# Fitting a nanobody to a surface of loops and helices

Exposed backbone, scattered charges and small hydrophobic patches make an awkward binding site, because a partner must replace the water around polar groups while finding enough nonpolar surface to bury. That is the problem posed here by the phosphatase-like domain of a beta-lactamase hydrolase-like protein from Alphaproteobacteria. Nothing has been assayed; all structures and effects on binding are computed.

Target: MTDFRRVTDDLSVSPQIRVEDVEEAARQGFRTIINNRPDGETPDQPPSREIEAAAQAAGLAYFHIPVTGGPTPQQVETTGKVLADAARPVLAFCRSGTRSIVTWSLCQAASGARPRDELVELGRQAGYDLSGVLGG

Starting nanobody: EVQLLESGGGLVQPGGSLRLSCAASGRSISDFALAWFRQAPGKERELVSEIWWNGITNYADSVKGRFTISRDNSKNTLYLQMNSLKPEDTAVYYCNAWRERGGRLNLYWGQGTLVTVSS

Predicted structure:
Amino acid sequence: MTDFRRVTDDLSVSPQIRVEDVEEAARQGFRTIINNRPDGETPDQPPSREIEAAAQAAGLAYFHIPVTGGPTPQQVETTGKVLADAARPVLAFCRSGTRSIVTWSLCQAASGARPRDELVELGRQAGYDLSGVLGG
Amino acid sequence: EVQLLESGGGLVQPGGSLRLSCAASGRSISDFALAWFRQAPGKERELVSEIWWNGITNYADSVKGRFTISRDNSKNTLYLQMNSLKPEDTAVYYCNAWRERGGRLNLYWGQGTLVTVSS
Repeated sequence: MTDFRRVTDDLSVSPQIRVEDVEEAARQGFRTIINNRPDGETPDQPPSREIEAAAQAAGLAYFHIPVTGGPTPQQVETTGKVLADAARPVLAFCRSGTRSIVTWSLCQAASGARPRDELVELGRQAGYDLSGVLGG
Repeated sequence: EVQLLESGGGLVQPGGSLRLSCAASGRSISDFALAWFRQAPGKERELVSEIWWNGITNYADSVKGRFTISRDNSKNTLYLQMNSLKPEDTAVYYCNAWRERGGRLNLYWGQGTLVTVSS
């Protein structure tokens, strides 16, 4: 059973996915996977290379942008470029989805695509509290 | 609220040692993951080492065997013992504390302490 948490029409976030969840993401219509989790955080964590192989087999684009703690400014910039060009909708994951939605929200704020209050509310509806990161 | 304050930086000759400290105030950081990052001039900030609440540690390849991260929860303090220092270790070193809980990222950075390795 997957726990893909919709944030917008174009983005969902998730806790750690399993290799078999990639096929389900494809069935649900996702076209791109972003992995925000560094390899080796826990012993039972699927390595990025195994998720990537499953994504390729399912015809999904795959990006590994590992975030420790909060994203660096460079990672926000890199993620913004990936999101601008990626086939949509995008599924982004880390351990709990928190780093993924934080990174996305900082990209949105930096580009001016959405106001801070909207980003906080989108986070809340998806089960996340972005008020601390977005200045609130 | 957590405030992080680094100390122990300075000028040292190649092959020397320094011990960095990061004192946390405001509340206990015992359930936080703690890390040292560094940023050399003109480079991106990079992870040096991290230590989790359960004692698991990780090191960048460039510092393995030379640097030792540790934490003392009773003093609310993170340490980095740096031995066999090289000119490429010259950077501002930042203390970092983070925790994911209830869909919220609590994230704190120190102001940094400069380490210069030069003859």

Numbering is sequential along each chain, not by an antibody scheme. Substitutions are always in the binder, and each round builds on the current lead, initially the starting design.

## Round 1

With G to Q at position 103, R to W at 104 and L to Y at 105, predicted binding is far worse. In the lead, these CDR3 residues supply a backbone hydrogen bond to target D129 (G103), a salt bridge to D129 and hydrogen bond to S131 (R104), and contact with V102 (L105). The variant cannot be placed reliably, so its contacts are unknown.

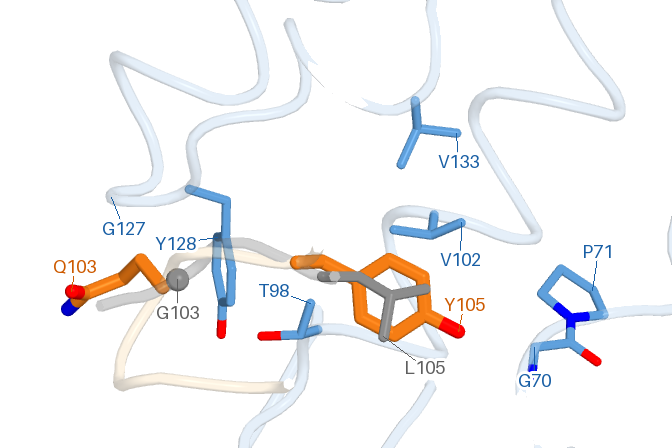
Binder L to Y at 105 and G to Q at 103 near target V102 and Y128, with old side chains gray, new ones orange and target residues blue. These views use one predicted model apiece and draw its polar contacts as dashes; the text counts only contacts that most of the models share.

## Round 2

The modelled effect of G to E at position 103, R to H at 104 and L to I at 107 is a large loss, with no dependable pose. Binder L107 had rested against target G69 and G70. Plausibly, a short, mostly neutral histidine cannot replace arginine beside target D129, and the new glutamate adds repulsion.

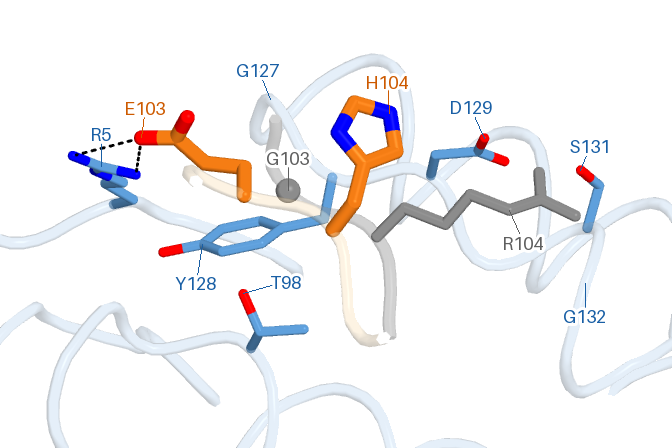
G to E at 103 and R to H at 104, near target D129 and S131.

## Round 3

My verdict on G to L at position 103, R to F at 104 and L to Y at 105, going by the prediction, is much worse. No convincing complex emerges. Phenylalanine offers neither the charge nor the hydrogen bond that arginine gave target D129 and S131.

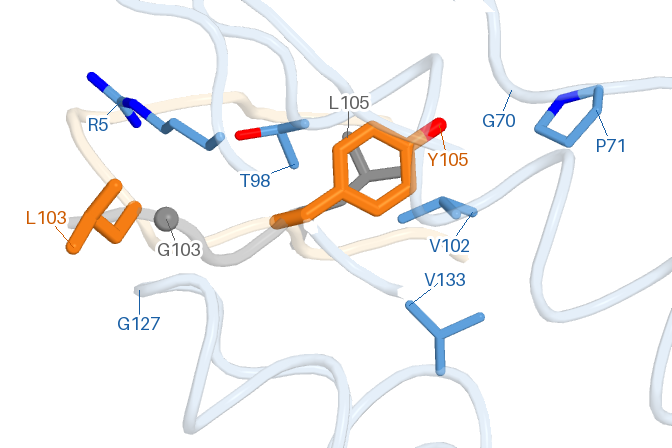
L to Y at 105 and G to L at 103, near target V102 and G127.

## Round 4

Under E to F at position 100, G to T at 103 and L to R at 105, computed binding falls sharply, and placement is uncertain. Binder E100 had paired with target R99, hydrogen-bonded to S96 and touched T98. Removing that acid while putting a charge where leucine met target V102 could hurt twice.

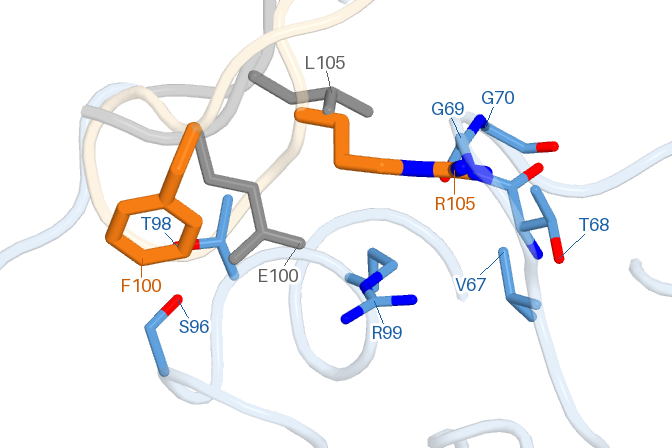
E to F at 100 and L to R at 105, overlaid on the lead's pose near target S96 and R99.

## Round 5

The predicted effect of E to W at position 100, G to R at 103 and L to H at 105 is greatly reduced engagement. Again there is no trustworthy pose. The acid facing target R99 and the leucine facing V102 disappear together, so their costs cannot be separated.

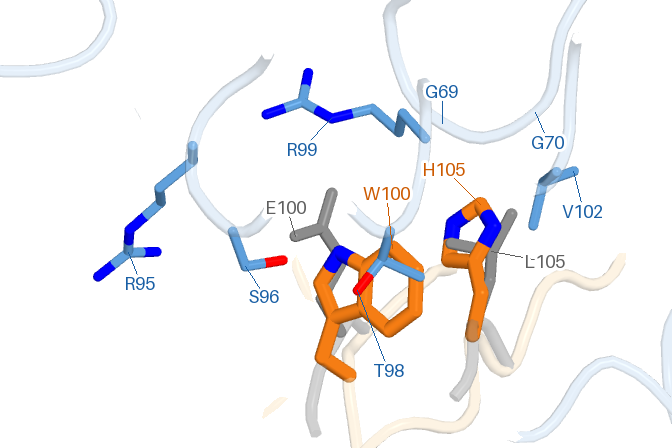
E to W at 100 and L to H at 105, overlaid on the lead's pose near target R99 and V102.

## Round 6

For G to D at position 102, G to E at 103 and R to F at 104, the computed verdict is far worse, without a credible pose. Binder G102 had only grazed target G127. I suspect the charge: a positive turn beside target D129 becomes negative.

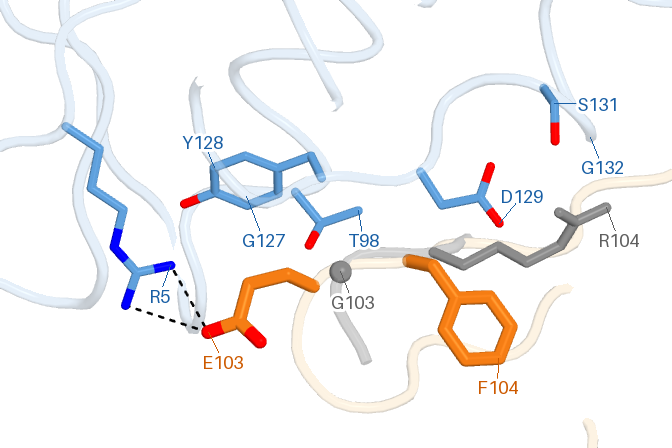
G to E at 103 and R to F at 104, near target Y128 and D129.

## Round 7

With G to P at position 102, G to R at 103 and L to F at 107, predicted binding improves, and this becomes the current lead. Binder P102 brushes target S96 and T98. R103 keeps the backbone bond to target D129 and adds contact with G127 and Y128, so glycine is dispensable there. F107 leaves target G69 but spans G70, P71, L106 and V133, a largely nonpolar patch suited to a ring.

The pose shifts, bringing framework R45 and W109 against target T72. Binder W52 loses target E41, and E100 loses its S96 bond and T98 contact. No single substitution can take the credit.

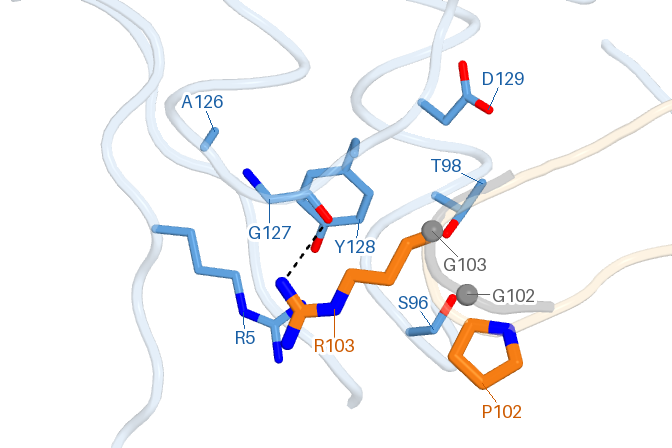
G to R at 103 and G to P at 102, near target T98, G127 and Y128.

## Round 8

The modelled effect of N to D at position 96, R to T at 101 and R to I at 103 is a large gain, and all three carry forward into the current lead. Binder N96 only skimmed target G69 and T68, whereas D96 hydrogen-bonds to the G70 backbone, as suits a carboxylate facing an exposed amide.

Binder T101 trades arginine's glancing contacts for a backbone hydrogen bond to target T98. I103 also bonds to T98 through backbone, keeping Y128 and D129 while giving up G127. Framework W109 gains target G70. Branched side chains may help set the loop's shape, though none is tested alone.

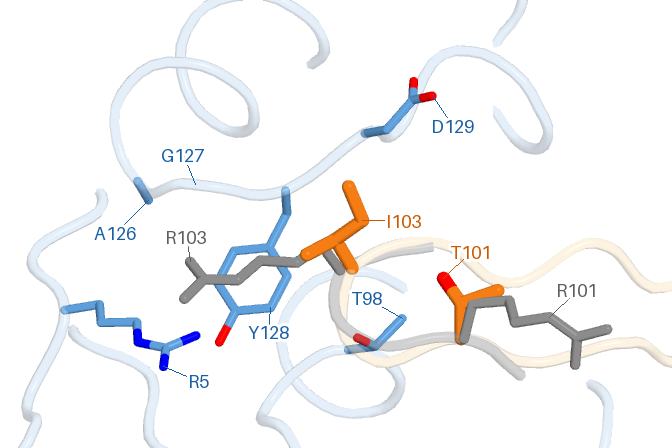
R to I at 103 and R to T at 101, near target T98, Y128 and D129.

## Round 9

In a word, F to Y at position 32, N to R at 58 and I to H at 103 are predicted to be neutral, and the lead stays. Binder residue 32 makes no steady contact either way, and R58 merely approaches target G40. H103 retains the backbone bonds to target T98 and D129, exchanging Y128 packing for a hydrogen bond to the G127 backbone, apparently an even trade.

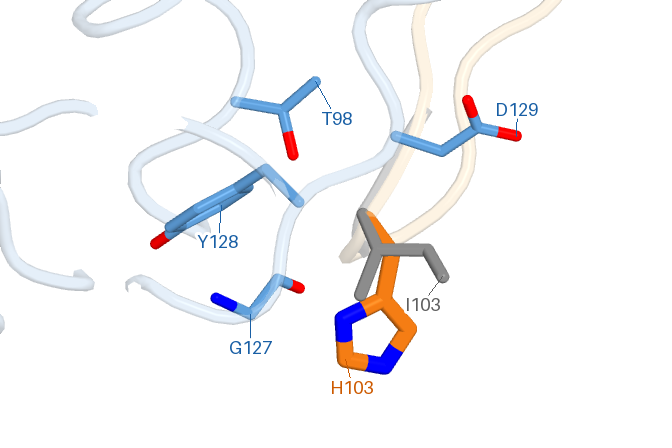
I to H at 103, near target G127, Y128 and D129.

## Round 10

Under D to N at position 96, W to F at 98 and E to P at 100, expected binding is far worse, with no reliable placement. The substitutions alter the partner of target G70, shrink the ring lying on T68 and G69, and remove the acid facing R99. Earlier leads held their pose with N96, so that reversion alone seems an unlikely explanation.

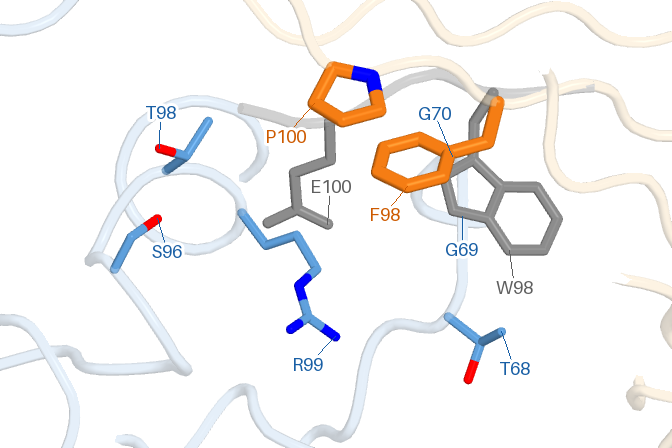
E to P at 100 and W to F at 98, overlaid on the lead's pose near target G69 and R99.

## Round 11

The computed effect of E to D at position 50, W to I at 98 and P to K at 102 is a steep decline. Binder D50 loses a faint contact with target T68, I98 keeps G69 but not T68, and K102 keeps the backbone bond to T98 but not S96.

The binder shifts: its L47, W52 and W53 gain target T72, T68 and E41 respectively, while its E44 and R45 lose their packing along T72 to Q74. The new contacts apparently do not compensate.

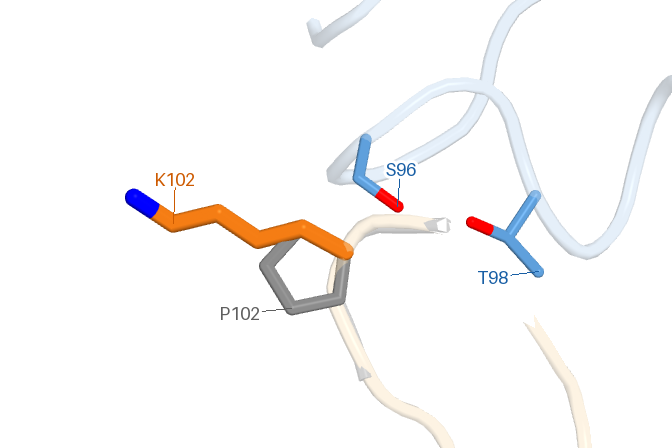
P to K at 102, near target S96 and T98.

## Round 12

I would call E to T at position 50, P to Y at 102 and I to H at 103 neutral in the model, so the lead is unchanged. Binder T50 still skims target T68. Y102 preserves the backbone bonds to target S96 and T98 and lies against S96, so proline is not required. H103 keeps only its D129 backbone bond, and binder T101 loses target T98. The contacts do not clearly explain why these losses cost so little.

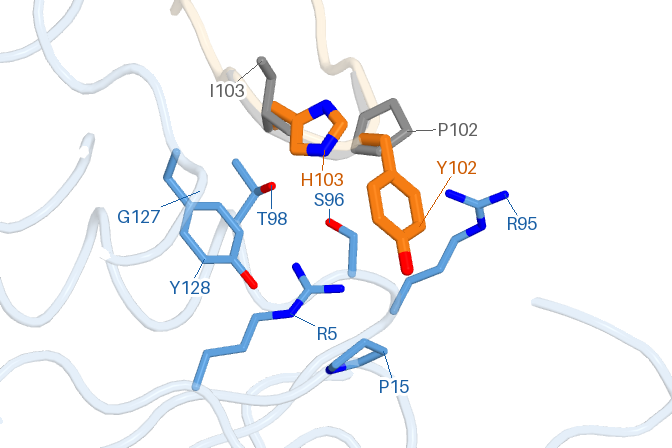
P to Y at 102 and I to H at 103, near target S96, T98 and Y128.

## Round 13

With D to L at position 96, L to A at 105 and F to N at 107, predicted binding is much weaker and the pose unresolved. Leucine's side chain cannot hydrogen-bond to target G70, while alanine and asparagine offer little to the nonpolar surface of V102, P71, L106 and V133.

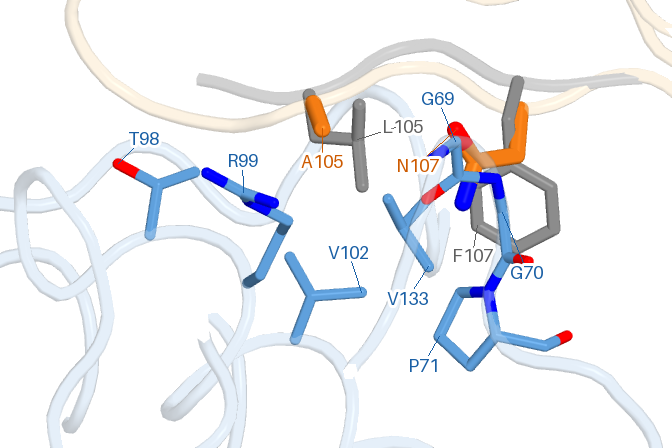
F to N at 107 and L to A at 105, overlaid on the lead's pose near target P71, V102 and V133.

## Round 14

The modelled effect of E to Y at position 100, R to K at 104 and L to M at 105 is a large loss, leaving no secure pose. Lysine keeps the charge for target D129 and methionine the greasiness for V102. Either shape matters too, or losing the salt bridge to target R99 dominates.

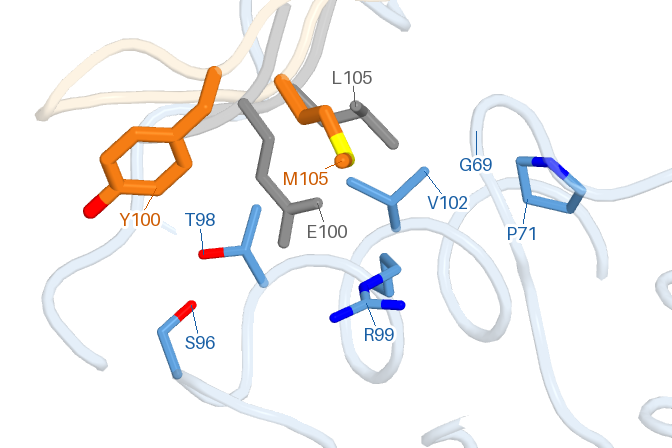
E to Y at 100 and L to M at 105, overlaid on the lead's pose near target R99 and V102.

## Round 15

For T to Q at position 101, R to Y at 104 and F to M at 107, the predicted verdict is far worse. Binder Q101 makes backbone bonds to target S96 as well as T98, but Y104 loses the D129 salt bridge and S131 bond, and M107 retains only G70. The pose moves, pulling binder R45 off target T72 to Q74. Binder E50, W52 and W98 gain target T68, E41 and R99 respectively, seemingly a poor exchange.

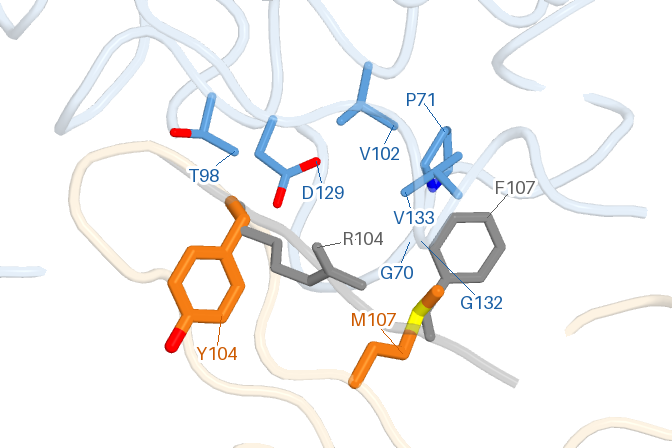
F to M at 107 and R to Y at 104, near target P71, D129 and V133.

## What this target wants

The best design comes from round 8, with a confidently modelled interface and predicted binding far better than at the start. It carries D96, T101, P102, I103 and F107.

Final nanobody: EVQLLESGGGLVQPGGSLRLSCAASGRSISDFALAWFRQAPGKERELVSEIWWNGITNYADSVKGRFTISRDNSKNTLYLQMNSLKPEDTAVYYCDAWRETPIRLNFYWGQGTLVTVSS

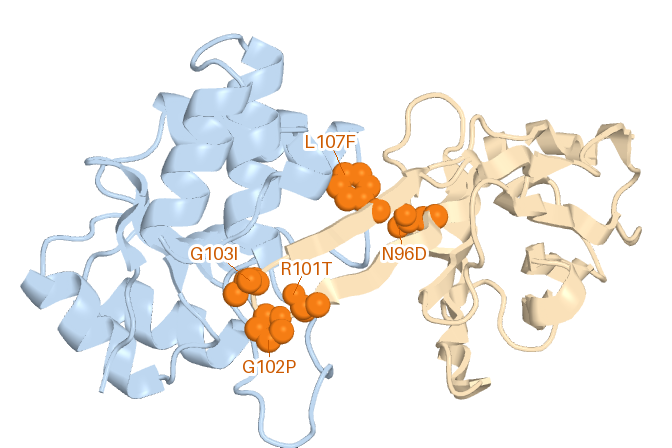
The final complex, with the target pale blue, the binder pale orange and side chains that differ from the start as orange spheres.

The predictions favor a CDR3 with complementary charges: binder E100 for target R99, and R104 for D129 and S131. They favor leucine at 105 against target V102, phenylalanine at 107 across P71, L106 and V133, tryptophan at 98 over T68 and G69, and aspartate at 96 for the G70 backbone.

Binder positions 101 to 103 work largely through backbone bonds to target S96, T98 and D129, with room for tyrosine at 102 and histidine at 103. Framework F37, E44, R45, L47 and W109 complete the interface along target T68 to Q74.

Avoid replacing binder W98, E100, R104 or L105, trading away the ring at 107, or dislodging R45. Every variant that does so is predicted to bind far worse, although substitutions always come in groups, so each position's importance remains an inference.